Fitting a nanobody to a bacterial transporter

The target, a transporter from Pseudomonadota, posed a problem of mixed chemistry. Its strands and loops placed arginines alongside nonpolar side chains and exposed backbone, so a binder had to combine charge pairing, hydrogen bonding and close hydrophobic fit. A structure prediction model supplied all the structures and binding outcomes described here, and none was measured.

The target sequence, possibly one domain of the protein, was: MRFRSLVGMGILSSWAVVTVAHAAPRFTLGNVPSYYQGTFGTGSHINIFYDATYFQFRNRDLRLKLMVPYISVSGLPQGARLTGGGIVHRPGTTQTQNSASGLGDIWLSAHYTVYQRTGLLPAVVPYAKVKLGTASATNGLGTGRNDYEIGVGLDETIGTRIFPFAHLGYRFVGNPAGGNLHNIWTYDMGSSFVATPRNILTAMFSGSESEQPGYAGPADIVFAWNYNVTRAGSGIQLYADKGLSNGSANYGVGLGAQIVF

The starting nanobody was: QVQLQESGGGLVQPGGSLRLSCAASGRRLSILYMSWFRQAPGKEREFVATAGWLDDDTFYADSVQGRFTVSRDNAKNTVYLQMNSLKPEDTAVYYCAITVLVERGDLQEYWGQGTQVTVSS

Predicted complex (target, then binder):
Amino acid sequence: MRFRSLVGMGILSSWAVVTVAHAAPRFTLGNVPSYYQGTFGTGSHINIFYDATYFQFRNRDLRLKLMVPYISVSGLPQGARLTGGGIVHRPGTTQTQNSASGLGDIWLSAHYTVYQRTGLLPAVVPYAKVKLGTASATNGLGTGRNDYEIGVGLDETIGTRIFPFAHLGYRFVGNPAGGNLHNIWTYDMGSSFVATPRNILTAMFSGSESEQPGYAGPADIVFAWNYNVTRAGSGIQLYADKGLSNGSANYGVGLGAQIVF
Amino acid sequence: QVQLQESGGGLVQPGGSLRLSCAASGRRLSILYMSWFRQAPGKEREFVATAGWLDDDTFYADSVQGRFTVSRDNAKNTVYLQMNSLKPEDTAVYYCAITVLVERGDLQEYWGQGTQVTVSS
Repeated sequence: MRFRSLVGMGILSSWAVVTVAHAAPRFTLGNVPSYYQGTFGTGSHINIFYDATYFQFRNRDLRLKLMVPYISVSGLPQGARLTGGGIVHRPGTTQTQNSASGLGDIWLSAHYTVYQRTGLLPAVVPYAKVKLGTASATNGLGTGRNDYEIGVGLDETIGTRIFPFAHLGYRFVGNPAGGNLHNIWTYDMGSSFVATPRNILTAMFSGSESEQPGYAGPADIVFAWNYNVTRAGSGIQLYADKGLSNGSANYGVGLGAQIVF
Repeated sequence: QVQLQESGGGLVQPGGSLRLSCAASGRRLSILYMSWFRQAPGKEREFVATAGWLDDDTFYADSVQGRFTVSRDNAKNTVYLQMNSLKPEDTAVYYCAITVLVERGDLQEYWGQGTQVTVSS
């Protein structure tokens, strides 16, 4: 329709019948408890229980997500703090602090899919994320500062079963008092595979630069199995994470569930 | 944009048959399920039948079992609903819906505009 046909638009159903399907608005509530173990580059053995609860809205092109984690950590070196993807620590510190639990940093994200006509080109998905500094800095659960990230994802479809994807982002890291944290590049790439309509398998490589100068950033390989209980996508997830860099956990596992309504 | 083209509705006498079709098109789609729903006047929308892309993932509502057959042509991204032994209580707007895999294992459901089926003498 030309934009100049506004005169015929408002009151009448005289428009040609539109065959374009409409995407139903979707709401998702999920919970993914996970466990990570490793040094994260600190020289200490650290255990992290990370219990993420998320709420997501999706329509055709827009996806909004709120994530609220609860964290329990042990083995953290004195003065070390969890960050948006790693651990910042004081060089030369070997003494650990007592274990701590509490609210983690809350994350908000918005993704928008730029429409692409059918063909060989991938979908382009600009996004923005905010990490709110809600975790206790005193207990080492966070830095107390907000982070902001912008980036772009690419999503492709090969046949009906293979869904390759990648993202590249830049995170503006909030610097705590006396800190010397750097802004970082973030990235992932991988693919989902449709074994059956109920069984979706995903493998991806994920990582970033370190926020702390002179240290290796995290780099991980992740395997996930998603089982769709309903056609709408309510179901369960099991994942395993293997660290590939000194800045990563040795491993992690997660088990989650979500309800789509 | 995803497009759903529904066809095959109309008026039929009790005991008669109709065949509904729904063809999906748009950017390359991974369609996990193609489904039929219906909504009679004054009633909530109800499930009728689903075809998964594998034959063993086909389901029917109890009210249509044995009378309706859903089938799917994956090459054409088209689902069919063969409705036999139609009854007046089958009168409704019939909606096509597809479930599509989108980024990172997430799903999106798309709905057609519906086609009227009327069963009356």

Numbering ran sequentially along each chain, without an antibody scheme. In the starting model, the nanobody's CDR1 and CDR2 loops lay against the target's Phe163, Val194 and Pro197, while CDR3 reached its Arg58 and Arg63. Each trial made one or more swaps in the template, meaning the best design so far, and was compared with it.

Trial 1 made the CDR1 swap Ser35Pro, and predicted binding was reduced. Serine had only grazed the target's Arg231, and proline made no stable contact. Nearby, the binder's Ser30 lost a backbone hydrogen bond to target Thr160, and binder Leu54 replaced Trp53 against target Arg161 and Val194. Proline restricts the backbone and lacks an amide hydrogen, so it may have disturbed the support for these loops.

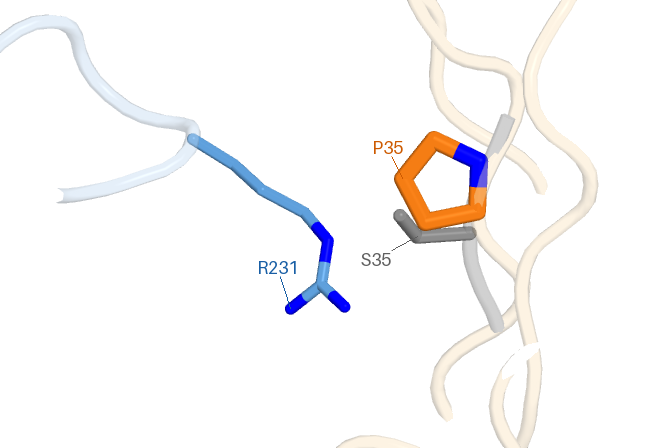
Ser35Pro is shown near target Arg231, with the old side chain gray, the new one orange and target residues blue. In every panel, a dashed line is a polar contact in that particular model; only those that persist from model to model count as bonds in the text.

Trial 2 tested Arg28Thr in CDR1, which left predicted binding unchanged. Arginine had formed a salt bridge with the target's Glu156 and hydrogen bonds to the backbone of Gly119 and Thr157. Threonine simply rested against Thr157. Exposed polar contacts compete with water, which may be why these seemed dispensable. The starting design remained the template.

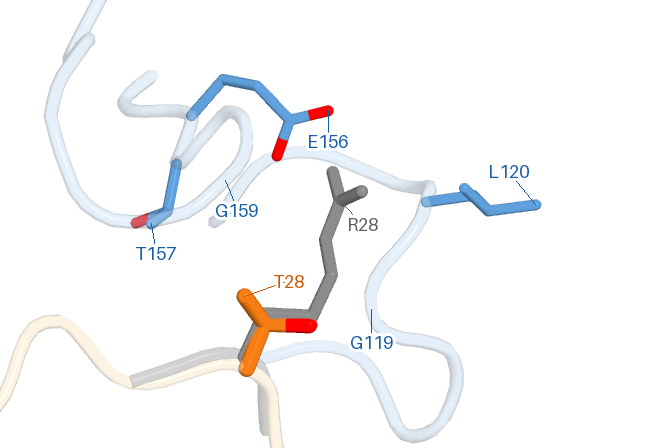
Arg28Thr is shown with target Gly119, Glu156 and Thr157.

In trial 3, Arg28Ile also made no appreciable difference to predicted binding and was not kept. Isoleucine gave up the arginine's polar bonds without finding a lasting partner, and the nanobody shifted on the target. Charged, polar and nonpolar residues had fared alike here, suggesting that little depended on this side chain.

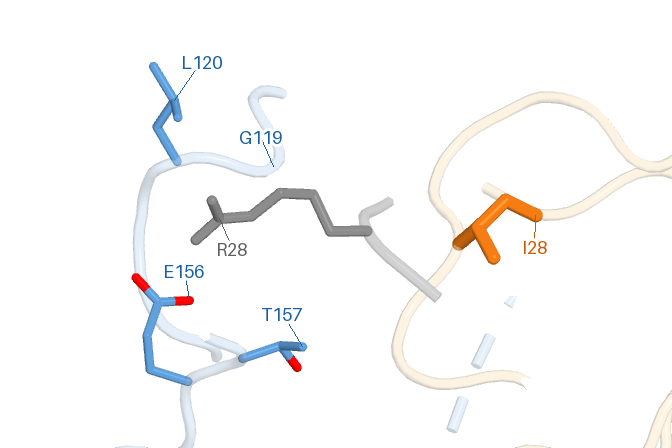
Arg28Ile is shown with target Gly119, Glu156 and Thr157.

Trial 4 introduced Leu32Tyr in CDR1, and the variant was predicted to bind worse. Tyrosine touched the target's Val194 and Pro197, just as leucine had. Elsewhere some contacts formed, while binder Leu54 lost target Thr196 and binder Gln108 lost target Ala23. The larger, more polar ring may have sat less comfortably on this nonpolar patch.

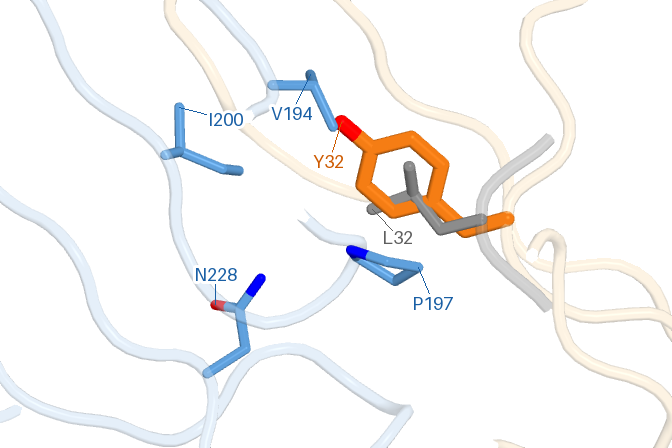
Leu32Tyr is shown with target Val194 and Pro197.

Trial 5 combined Arg104Gly and Leu107Thr in CDR3, and predicted binding was sharply reduced. Arginine had lain against the target's Phe165 and paired with Asp188, while leucine had touched Gly233 and made a backbone hydrogen bond to Arg26. The variant could not be placed reliably, so there were no new contacts to interpret, and neither swap could be blamed alone.

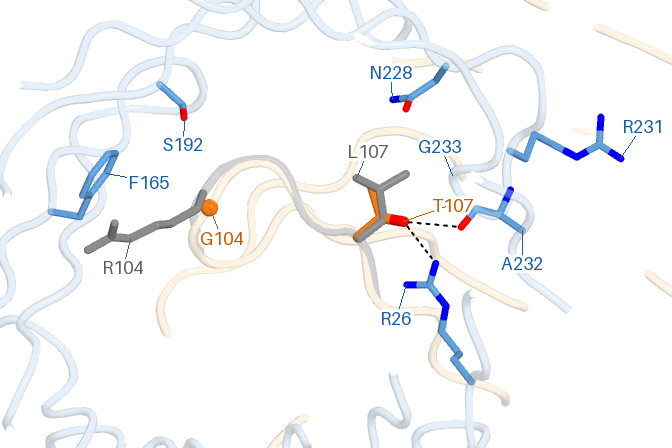
Arg104Gly and Leu107Thr are shown with target Arg26, Phe165 and Gly233.

With Glu103Lys in CDR3, trial 6 gave a design predicted to bind far worse. Glutamate had formed salt bridges with the target's Arg58 and Arg63 while lying against Asp155. No trustworthy arrangement emerged for the lysine variant. The likely cause was the charge reversal, which would turn attraction to those arginines into repulsion.

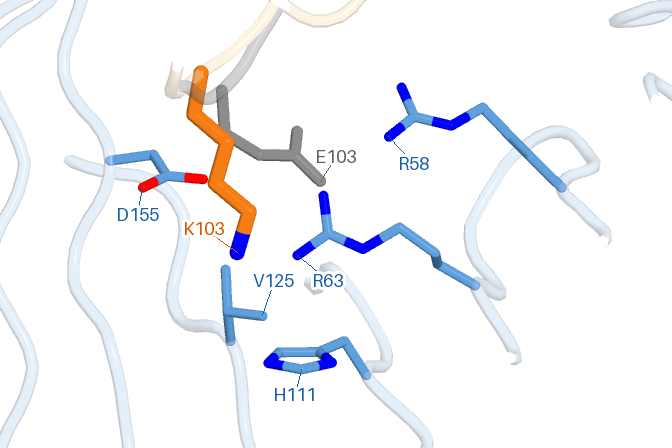
Glu103Lys is shown with target Arg58, Arg63 and Asp155.

Trial 7 paired Tyr33Gly in CDR1 with Thr50Arg in CDR2, and predicted binding fell steeply. Both original residues had touched the target's Arg231, and the tyrosine had also covered Pro197. The model found no convincing complex. Removing the ring could have left a gap, and adding a positive charge near Arg231 could have caused repulsion, but the trial did not separate these possibilities.

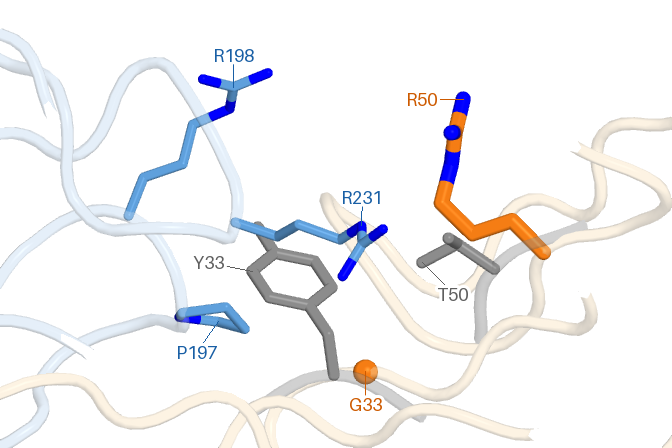
Tyr33Gly and Thr50Arg are shown with target Pro197, Arg198 and Arg231.

In trial 8, the CDR1 swap Leu32Val reduced predicted binding. Valine still touched the target's Pro197 but no longer reached Val194, and the salt bridge from binder Asp57 to target Arg198 was among the contacts lost elsewhere. With both a larger and a smaller residue faring worse, leucine appeared to have the size and shape that suited this patch.

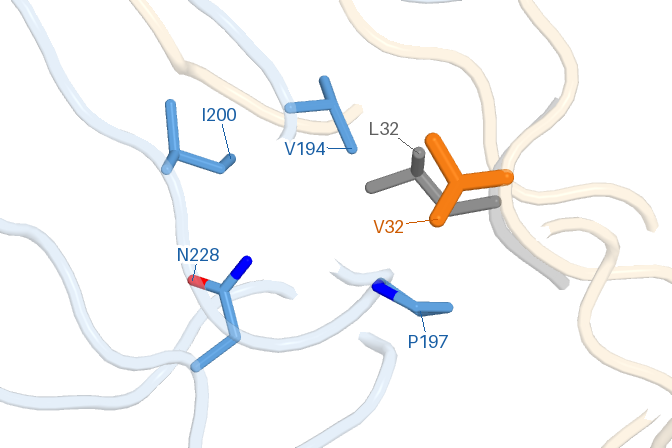
Leu32Val is shown with target Val194 and Pro197.

Trial 9 brought together Arg28Thr in CDR1 with Arg104Gly and Leu107Asn in CDR3, and predicted binding was improved. Thr28 again rested on the target's Thr157. Gly104 gave up the arginine's contacts and only brushed target Arg58 and Arg63. Asn107 lost the bond to Arg26 but hydrogen-bonded to the backbone of Arg231 and lay against Ala232 and Gly233. The binder's Val102 and Glu103 also gained contacts with target Arg58.

An amide side chain suits exposed backbone, and glycine may have let CDR3 settle differently. Since Arg104Gly had also appeared in trial 5, it was evidently tolerable in some settings, though no swap here could take sole credit. All three entered the template.

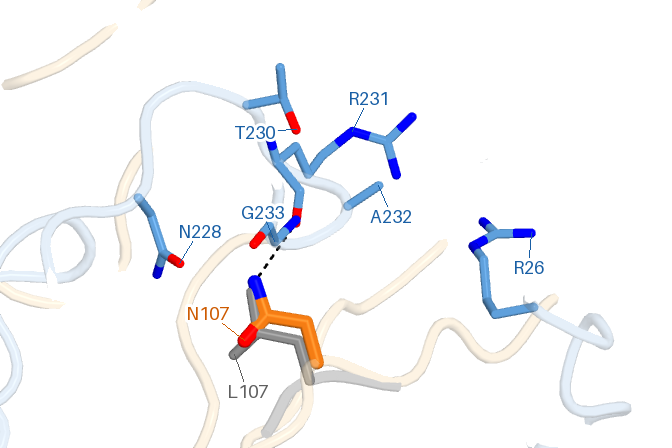
Leu107Asn is shown with target Arg26, Arg231, Ala232 and Gly233.

Trial 10 tried Asp57Tyr in CDR2, and predicted binding was unchanged. Aspartate had formed a salt bridge with the target's Arg198, whereas tyrosine made only glancing contact. This pairing with a loop arginine apparently contributed little, and the template kept its aspartate.

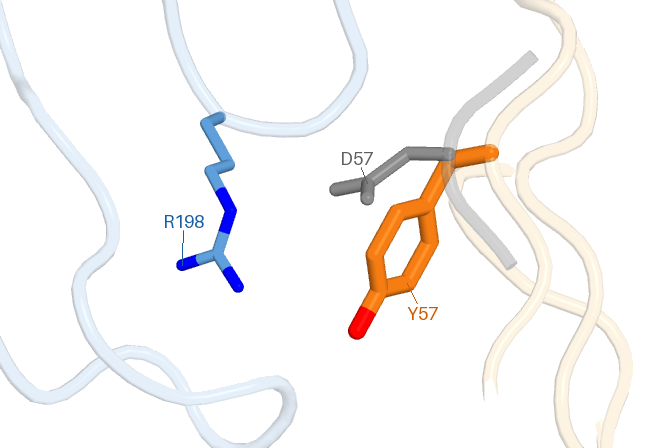
Asp57Tyr is shown beside target Arg198.

Trial 11 made a swap in each CDR, Tyr33Ile, Leu54Phe and Thr99Val, and the result was predicted to bind much worse. Tyr33 had covered the target's Pro197 and Arg231, Leu54 had met Thr160, Arg161 and Val194, and Thr99 had just skimmed Arg231. The variant had no dependable placement. As in trial 7, the ring at position 33 was gone, but the accompanying swaps left the cause uncertain.

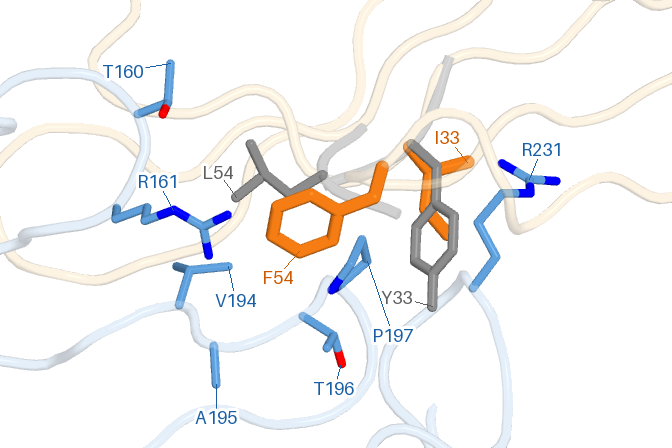
Tyr33Ile and Leu54Phe are shown near target Arg161, Val194, Pro197 and Arg231, with the variant laid onto the earlier design's pose.

In trial 12, Tyr33Phe in CDR1 and Leu54Tyr in CDR2 together improved predicted binding. Phenylalanine kept the contacts with the target's Pro197 and Arg231 and added Arg198. Tyr54 retained leucine's neighbours, reached Pro197, and hydrogen-bonded to both the side chain and backbone of Thr160. Farther away, binder Asn107 gained a hydrogen bond to target Asn228. Flat rings lie well against proline and arginine, which may have helped, although the share of each swap was unknown. Both were carried forward.

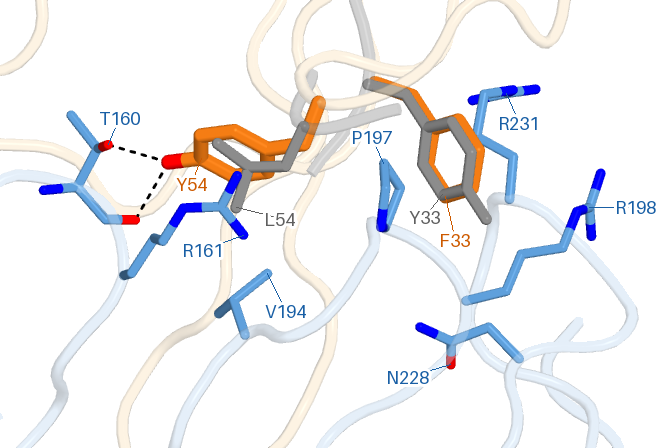
Tyr33Phe and Leu54Tyr are shown with target Thr160, Val194, Pro197, Arg198 and Arg231.

Trial 13 removed a single hydroxyl with Tyr54Phe, and predicted binding was reduced. The hydrogen bonds to the target's Thr160 disappeared, and the ring was left scarcely touching Arg161, while the binder's Trp53 took up contact with Arg161 and Val194. This suggested that a ring at position 54 needed the hydroxyl to stay seated.

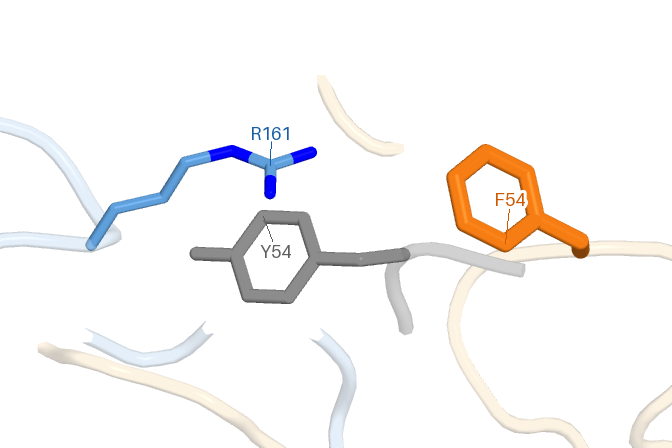
Tyr54Phe is shown near target Arg161, with the old binder laid onto the new pose.

Trial 14 made the CDR1 swap Ser30Ile, which was predicted to bind better. Serine had offered a hydrogen bond to the target's Thr157. Isoleucine instead nestled among Thr157, Thr160, Arg161, Ile162 and Phe163. Burying a branched hydrocarbon against this largely nonpolar surface probably outweighed the lost bond. As a lone swap, it could be credited with the gain, and it joined the template.

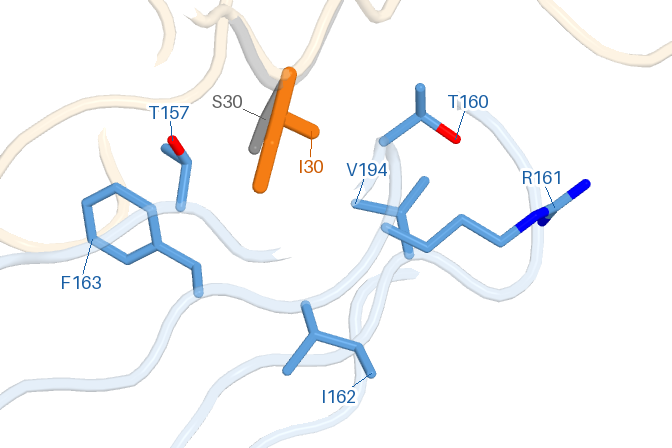
Ser30Ile is shown with target Thr157, Thr160, Arg161, Ile162 and Phe163.

Trial 15 combined Phe33Tyr in CDR1, Gly52His in CDR2 and Leu101Ile in CDR3, and the design was predicted to bind worse. Tyr33 gained a hydrogen bond to the backbone of the target's Pro197 but lost Arg198. His52 pressed against Pro197 and Arg198, where glycine had hardly made contact, and Ile101 touched Phe163 as leucine had. Meanwhile, binder Tyr54 lost its bond to target Thr160, and binder Asp55 left Pro197. Crowding around the proline was a possible cause, but the responsible swap was not isolated.

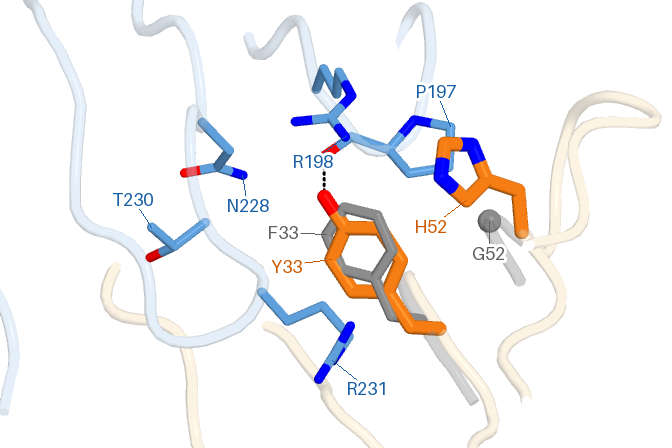
Phe33Tyr and Gly52His are shown with target Pro197, Arg198 and Arg231.

Trial 16 restored the starting residues with Thr28Arg in CDR1 and Tyr54Leu in CDR2, leaving predicted binding unchanged. Arginine regained its bonds to the target's Gly119, Glu156 and Thr157. Leucine could not hydrogen-bond to Thr160, but it lay against Arg161, Val194 and Pro197. Tyrosine therefore seemed not to be essential in this setting, although the two swaps might have offset each other. The template stayed as it was.

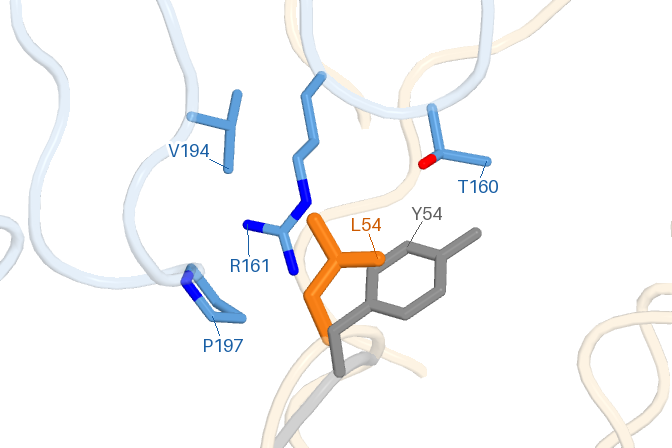
Tyr54Leu is shown with target Thr160, Arg161, Val194 and Pro197.

The best design was the one from trial 14, carrying Arg28Thr, Ser30Ile, Tyr33Phe, Leu54Tyr, Arg104Gly and Leu107Asn. It was predicted to bind far better than the starting nanobody, with a confidently modelled interface.

Its sequence was: QVQLQESGGGLVQPGGSLRLSCAASGRTLIILFMSWFRQAPGKEREFVATAGWYDDDTFYADSVQGRFTVSRDNAKNTVYLQMNSLKPEDTAVYYCAITVLVEGGDNQEYWGQGTQVTVSS

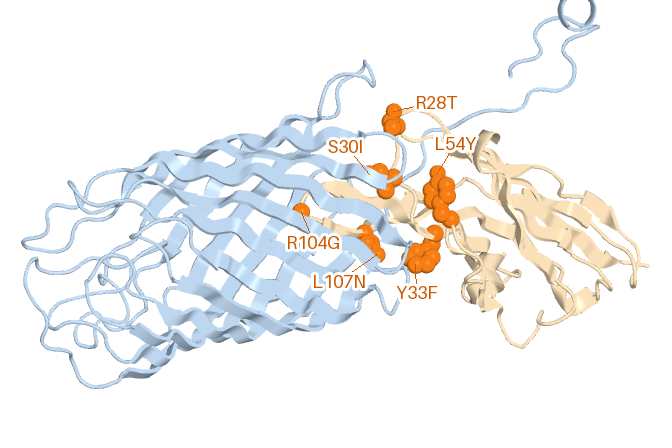
The whole final complex is shown with the target pale blue, the binder pale orange and the side chains that differ from the start as orange spheres.

Taken together, the predictions favored a binder that matched each part of this mixed surface. In CDR3, they favored an acid at position 103 facing the target's Arg58 and Arg63. In CDR1, they favored isoleucine at 30 against the stretch from Thr157 to Phe163, and leucine at 32 spanning Val194 and Pro197. Position 54 suited a tyrosine bonded to the target's Thr160, with leucine a plausible alternative. An aromatic ring at 33, over target Pro197 and Arg231, and glycine at 104 with asparagine at 107, near the Arg231 loop, were supported only by combined swaps.

The predictions argued against lysine at binder position 103, proline at 35, tyrosine or valine at 32, and phenylalanine at 54. They were largely indifferent to the salt bridges from positions 28 and 57, so a charge pair in the model was not by itself a sign that a position mattered.